Engineer: The target is the GSKIP domain-containing protein from Serendipita.

Target sequence: MAAASTENFYKAELNRTMRENAFGLKSWTMIPASSTADELHSAVVRVELLEGMTVYIRLTYVGYEIIADPSTQESQSPQMEISESLDELLRALSPAFNQAYTEKLMTRLNRVLVH

Starting minibinder: SVEEKIEELEELIEEFARTVENILEIAAKTGDPEAEEDIKFAAKAYAERIRKVLEELLEELAEEQ

Predicted starting complex, target first:
Amino acid sequence: MAAASTENFYKAELNRTMRENAFGLKSWTMIPASSTADELHSAVVRVELLEGMTVYIRLTYVGYEIIADPSTQESQSPQMEISESLDELLRALSPAFNQAYTEKLMTRLNRVLVH
Amino acid sequence: SVEEKIEELEELIEEFARTVENILEIAAKTGDPEAEEDIKFAAKAYAERIRKVLEELLEELAEEQ
Repeated sequence: MAAASTENFYKAELNRTMRENAFGLKSWTMIPASSTADELHSAVVRVELLEGMTVYIRLTYVGYEIIADPSTQESQSPQMEISESLDELLRALSPAFNQAYTEKLMTRLNRVLVH
Repeated sequence: SVEEKIEELEELIEEFARTVENILEIAAKTGDPEAEEDIKFAAKAYAERIRKVLEELLEELAEEQ
């Protein structure tokens, strides 16, 4: 099956950045392309925060943003400012993520200083 | 290791080149009007990945002393 014309950088990039940031999250799942409005120019992930809250994050060429559940198309979700990096978005959204991020940074610093 | 980080940098550069080629190929086939924006975002994303690998390389060098 020739699907080469459907390659999507945003899916690859979002997947990669979610893996890098998984240390501070309960879970995450990429949303299949068929459930998004623009499969070539966006990607969406469902994220369960350590606080127990579930959020949907969309990546496009303008950045990362919180969106409503794409299956419902509801307008209840507050529109947050678009972020250029996922870790900045998650740090602002989740105190538990921010704490895990800080602990990871301190561990890296201690490793360098001890050696 | 330092060698592993150098290999990561080489792979990132190759990956970026392939990504740009894919975006341009799709644009040529479909007339995609957003190719420039896609390439600009990809360039920023790869630049950030390269910066992080360079920071890790500096950490590896410090540990080897």

Analyst: All the structures and outcomes we discuss are computed predictions, plausible but untested by measurement.

Engineer: The first trial is N22H/A62V, one replacement in each binder helix. What do the original residues touch, and what happens?

Analyst: The starting binder has no reliable placement on the target, so I can't assign contacts. The variant comes out about level, is just as hard to place, and is not kept.

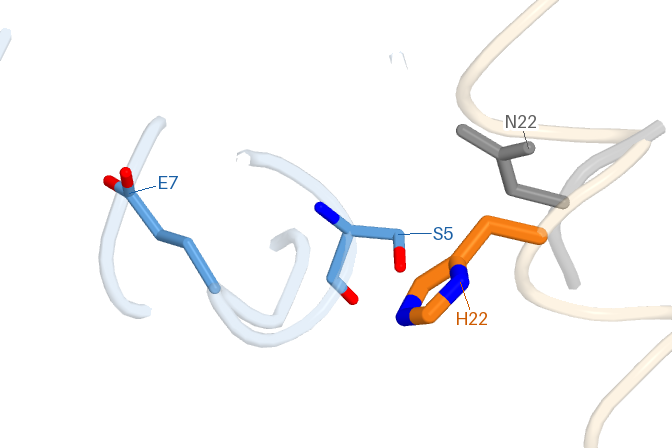
N22H near target S5 and E7, with the old side chain gray, the new one orange and target residues blue. Throughout, dashed lines are the polar contacts of just the one model drawn; only those that persist from model to model count as bonds in the text.

Engineer: What about I26R/K52E, again with no contacts to go on?

Analyst: It comes out behind in the prediction. Its placement stays uncertain, leaving no structural explanation.

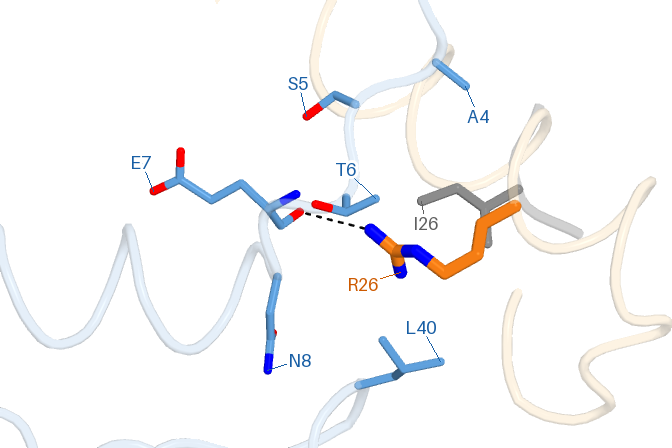
I26R with target A4 through N8 and L40.

Engineer: And E37K, reversing a charge on the second helix?

Analyst: That comes out ahead and becomes the working design. The binder now has a credible position, with its K37 lying against target Y61 and hydrogen bonding to it. Contact with that ring may help seat the helix, though lysine need not be the only way to provide it.

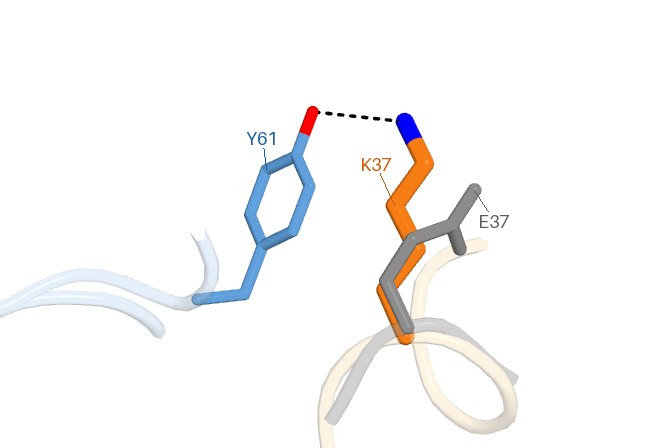
E37K beside target Y61.

Engineer: Next is T19V/K37L. Binder T19 rests on target F9, and K37 has that contact with Y61.

Analyst: The pair falls far behind, and the binder loses its defined position. Either lost polar group could matter, but this trial can't separate them.

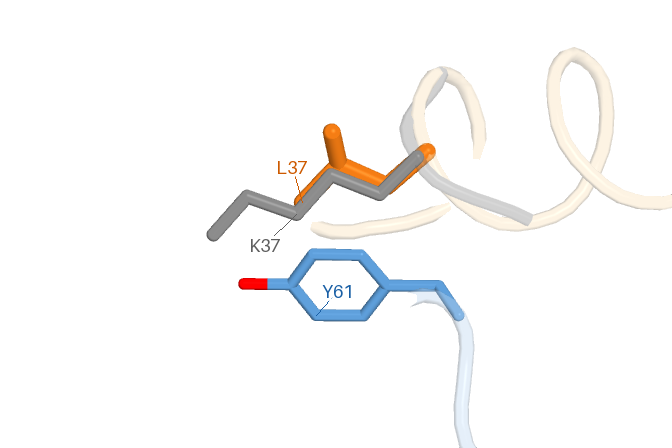
K37L beside target Y61.

Engineer: How does D38S/A45V fare? Binder D38 hydrogen bonds to target Y10 and H41, while A45 only grazes target F9 and E13.

Analyst: It comes out ahead, and both replacements carry forward. S38 keeps the bond and packing with Y10, V45 presses against F9 and E13, and binder D32 now meets H41, although binder Y46 eases off F9. Valine's extra bulk plausibly fills a gap, but the serine may contribute too.

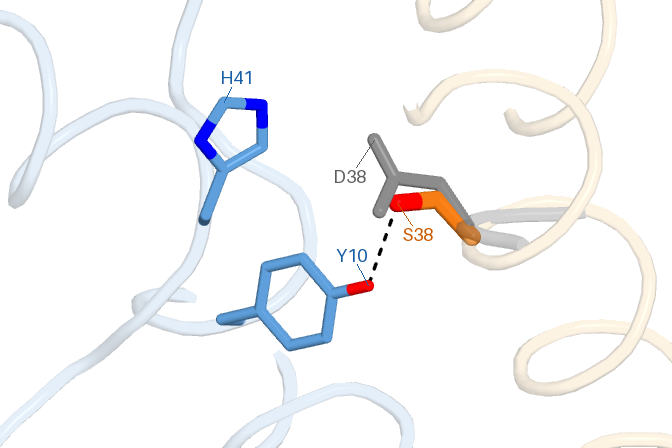
D38S with target Y10 and H41.

Engineer: Then K44R/R49Q. Binder K44 forms a salt bridge with target E84, and R49 lies against target R16 despite their like charges.

Analyst: The prediction puts it far behind. Q49 still lies against R16, but R44 loses the bridge and merely brushes target Y61. The lost ion pair may outweigh any relief from repulsion, or R49 may be useful in itself.

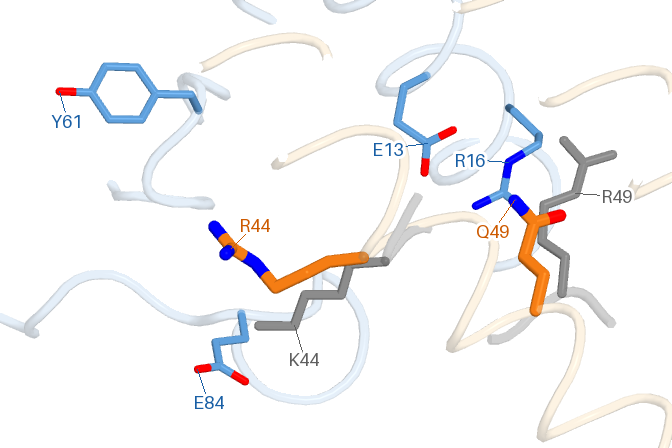
K44R/R49Q among target E13, R16, Y61 and E84.

Engineer: What of I26V/A62G? Binder I26 sits against target T6, and A62 just reaches target H115.

Analyst: It also lands far behind. V26 only skims target L40, G62 has no lasting contact, and binder E59 loses its salt bridge to target R108. Reduced packing and glycine's tendency to loosen helices are both possible causes.

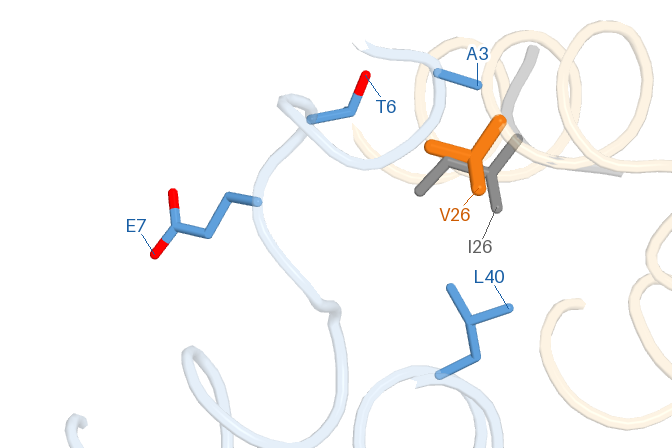
I26V with target A3, T6, E7 and L40.

Engineer: E48K changes a binder residue with no consistent target partner. What follows?

Analyst: It comes out behind. K48 lightly touches target E84, and binder R49 gains a salt bridge to target E13. Those look favorable, so the contacts don't explain the result.

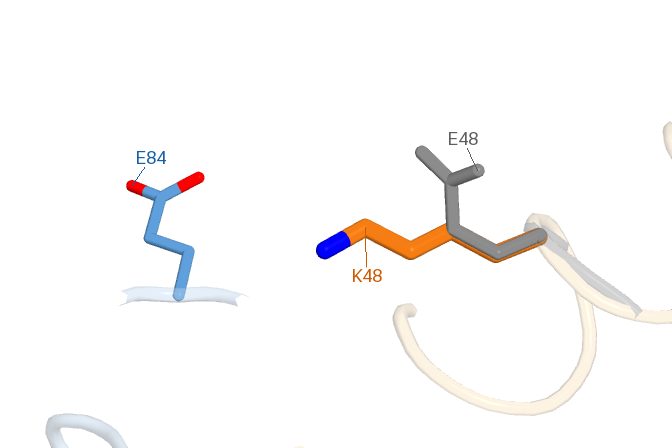
E48K near target E84.

Engineer: Now F41L/R49W. Binder F41 nestles among target F9, Y10, L59 and Y61, and R49 leans on target R16.

Analyst: This drops far behind, with no dependable placement left. Leucine may underfill that largely aromatic patch, or bulky tryptophan may suit its charged surroundings poorly.

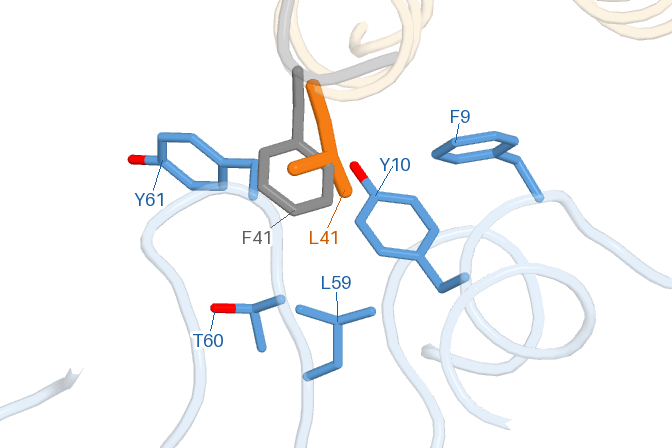
F41L among target F9, Y10, L59, T60 and Y61.

Engineer: What does E15Q do, given that binder E15 has no stable target contact?

Analyst: It comes out behind, and Q15 has none either. Removing the negative charge might have a longer-range cost, but no contact accounts for it.

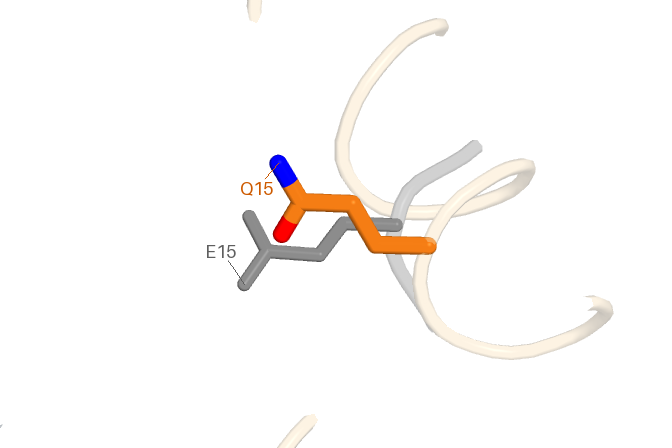
E15Q, with no target residue close enough to draw.

Engineer: And T19V/R51K? Binder T19 touches target F9, while R51 has no regular partner on the target.

Analyst: That pair trails the working design. V19 still touches F9 and K51 stays clear of the target, so the cause is unclear.

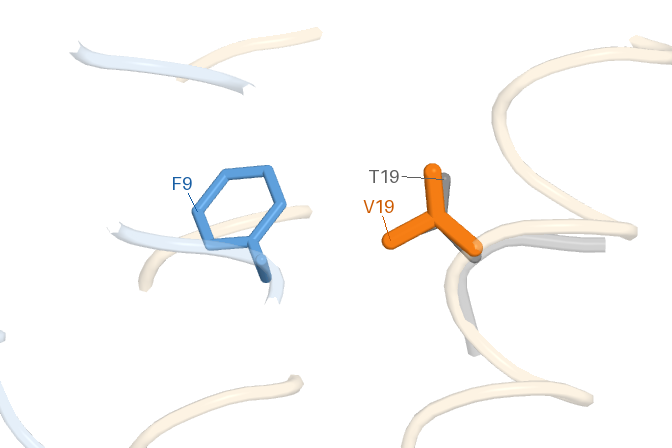
T19V beside target F9.

Engineer: Next comes I23F/E48K. Binder I23 packs against target F9, and E48 has no lasting contact.

Analyst: It comes out ahead and becomes the working design. F23 stays against F9, and K48 grazes target E84. Binder E15 gains a salt bridge to target R16, and binder R49 gains one to target E13 plus a hydrogen bond to T17, while binder D32 leaves target H41. Since E48K alone fell behind, F23 probably supplies the benefit, alone or together with K48, perhaps through aromatic packing.

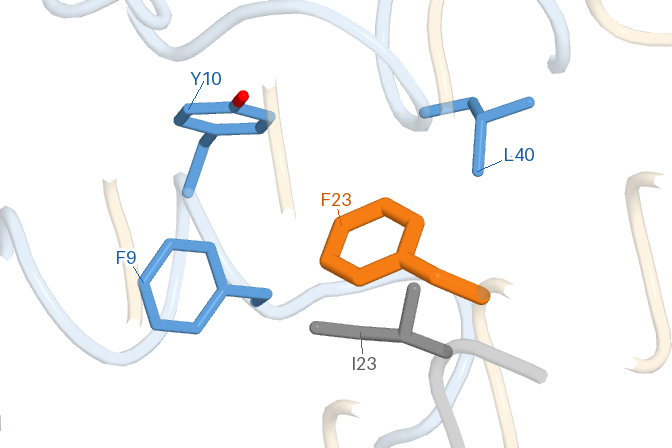
I23F with target F9, Y10 and L40.

Engineer: How about R49Q/E63P? Binder R49 now bridges to target E13 and E20, bonds to T17 and lies against R16. Binder E63 rests on target H115.

Analyst: The prediction places it behind. Q49 retains only the R16 packing, P63 loses H115, and binder E15's bridge disappears. Neutral glutamine cannot replace arginine's ion pairs, which is a likely cost, though proline may also disturb the helix end.

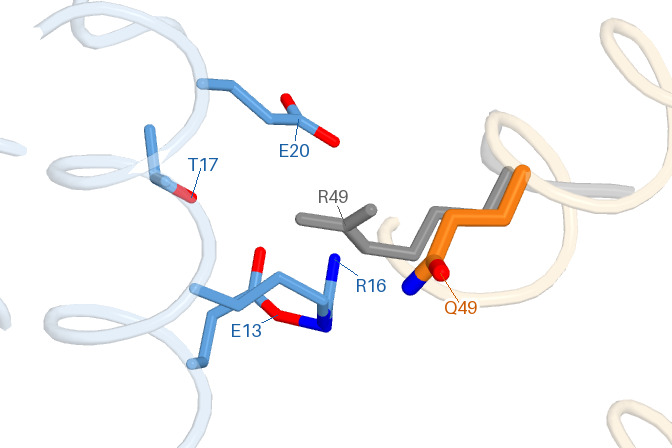
R49Q with target E13, R16, T17 and E20.

Engineer: Then L12Q/E15W, where binder L12 brushes target R16 and E15 forms a salt bridge with it.

Analyst: It comes out behind. Neither new residue holds a target contact, and binder E59 loses its bridge to target R108. Giving up those charge pairs may be responsible.

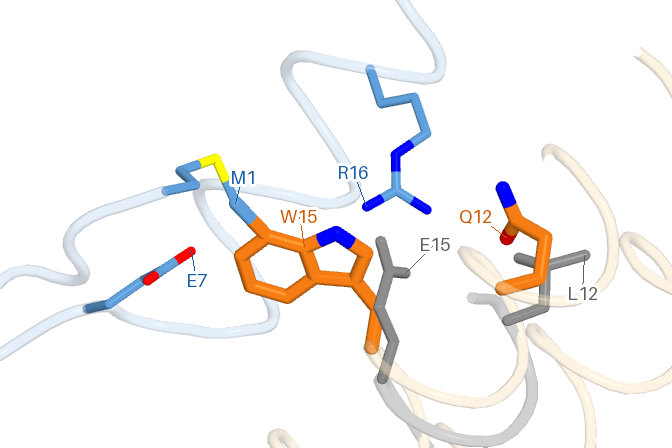
L12Q/E15W with target M1, E7 and R16.

Engineer: What happens with Y46D/R49H? Binder Y46 lightly touches target F9 and R16, and R49 has its network with target E13, T17 and E20.

Analyst: It falls far behind. D46 skims F9, while H49 hydrogen bonds to E13 and R16 but lacks the salt bridges and the T17 bond. Binder S38 gains a bond to target H41. Histidine's shorter reach and weaker charge could hurt, as could a carboxylate beside F9's ring.

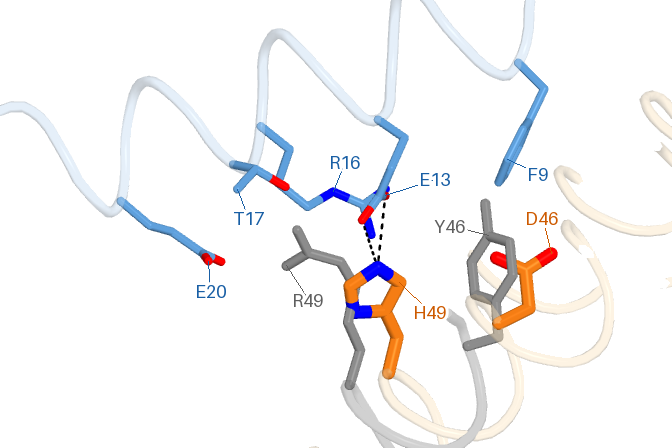
Y46D/R49H among target F9, E13, R16, T17 and E20.

Engineer: E15Q returns, now with binder E15 paired to target R16. What is the result?

Analyst: Once more it comes out behind. Q15 loses that contact, and because glutamine is similar in size, the negative charge is probably what matters.

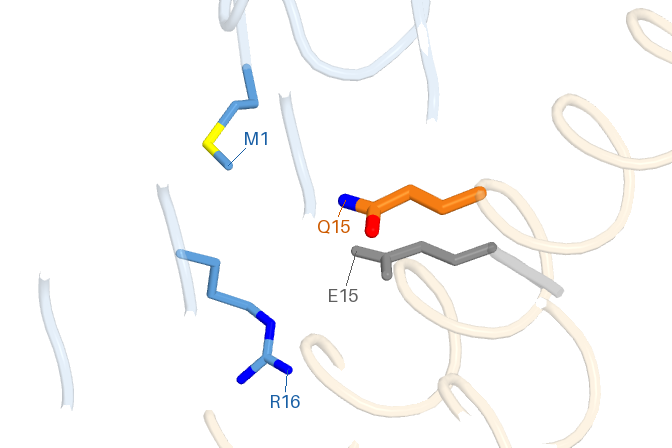
E15Q with target M1 and R16.

Engineer: And V2P/K37P? Binder V2 is away from the interface, while K37 packs against target Y61 and hydrogen bonds to it.

Analyst: This comes out ahead, and both prolines are kept. P37 lies against Y61 without the hydrogen bond, and binder D32 and Y46 regain their packing on target H41 and F9, respectively. Both prolines sit near helix starts, where their rigidity can help. Since the pair containing K37L fell far behind, backbone shape seems a better explanation than hydrophobicity alone, but neither proline is tested separately.

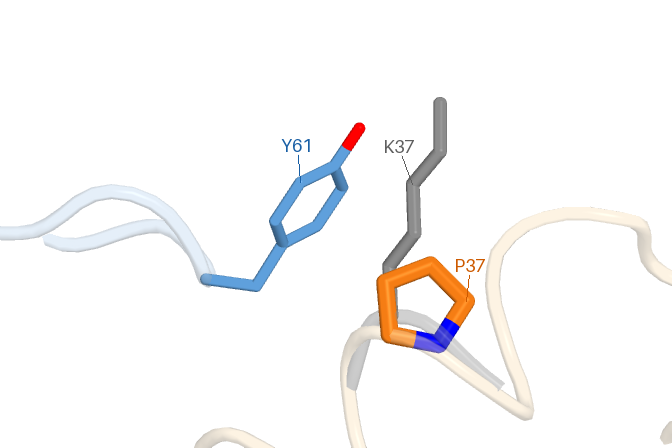
K37P beside target Y61.

Engineer: What about E59Q? Binder E59 now only just reaches target R108.

Analyst: It comes out about even, so E59 stays. Q59 brushes target V112 instead, suggesting that this marginal contact matters little.

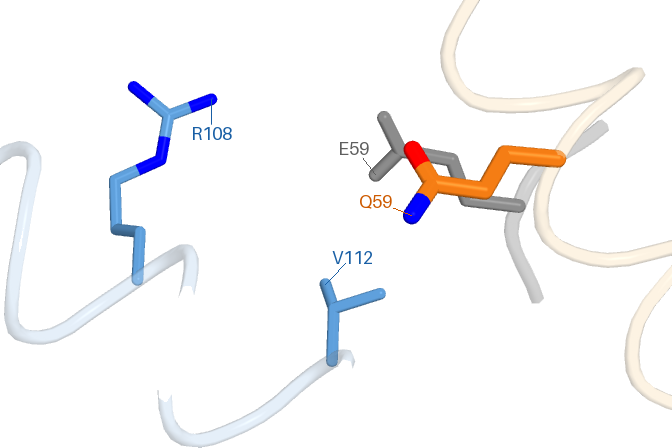
E59Q with target R108 and V112.

Engineer: How does Y46D do alone, with binder Y46 resting on target F9?

Analyst: The prediction leaves it far behind. D46 holds no target contact, and neighboring binder V45 also loses its packing on F9. The tyrosine probably supports a hydrophobic cluster that a short, charged, helix-unfriendly aspartate cannot sustain.

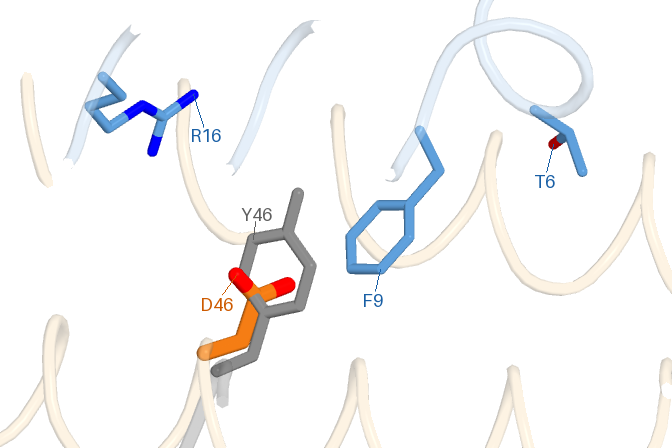
Y46D with target T6, F9 and R16.

Engineer: Which design is best overall?

Analyst: The one carrying V2P/I23F/E37P/D38S/A45V/E48K. It comes out far ahead of the start, with a confidently predicted interface.

Final sequence: SPEEKIEELEELIEEFARTVENFLEIAAKTGDPEAEPSIKFAAKVYAKRIRKVLEELLEELAEEQ

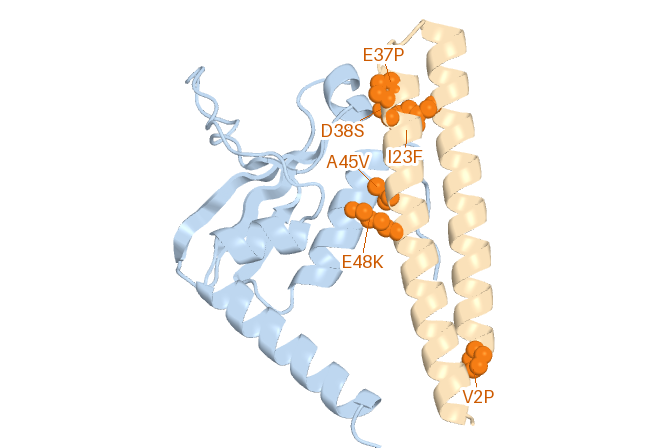
The final complex, with the target pale blue, the binder pale orange and side chains that differ from the start as orange spheres.

Engineer: So what does this target want from a binder?

Analyst: The predictions favor close, largely hydrophobic packing around target F9, Y10 and Y61. Binder F41 spans that patch, while aromatic F23 and Y46 and compact T19, A42 and V45 surround F9. Proline at binder position 37 suits target Y61, and a small hydrogen-bonding serine at 38 suits Y10. Nearby, binder I26 meets target L40, and binder D32 and E34 meet target H41.

Around that core, they favor complementary charges: binder E15 for target R16, binder K44 for target E84, and a long, positive arginine at 49 for target E13, T17 and E20.

The clearest things to avoid are aspartate at binder position 46 and neutralizing position 15. Variants that shrink F41 or I26, or replace T19, K44 or R49, also fall behind in the predictions, though each carries a second replacement, so the individual costs remain uncertain.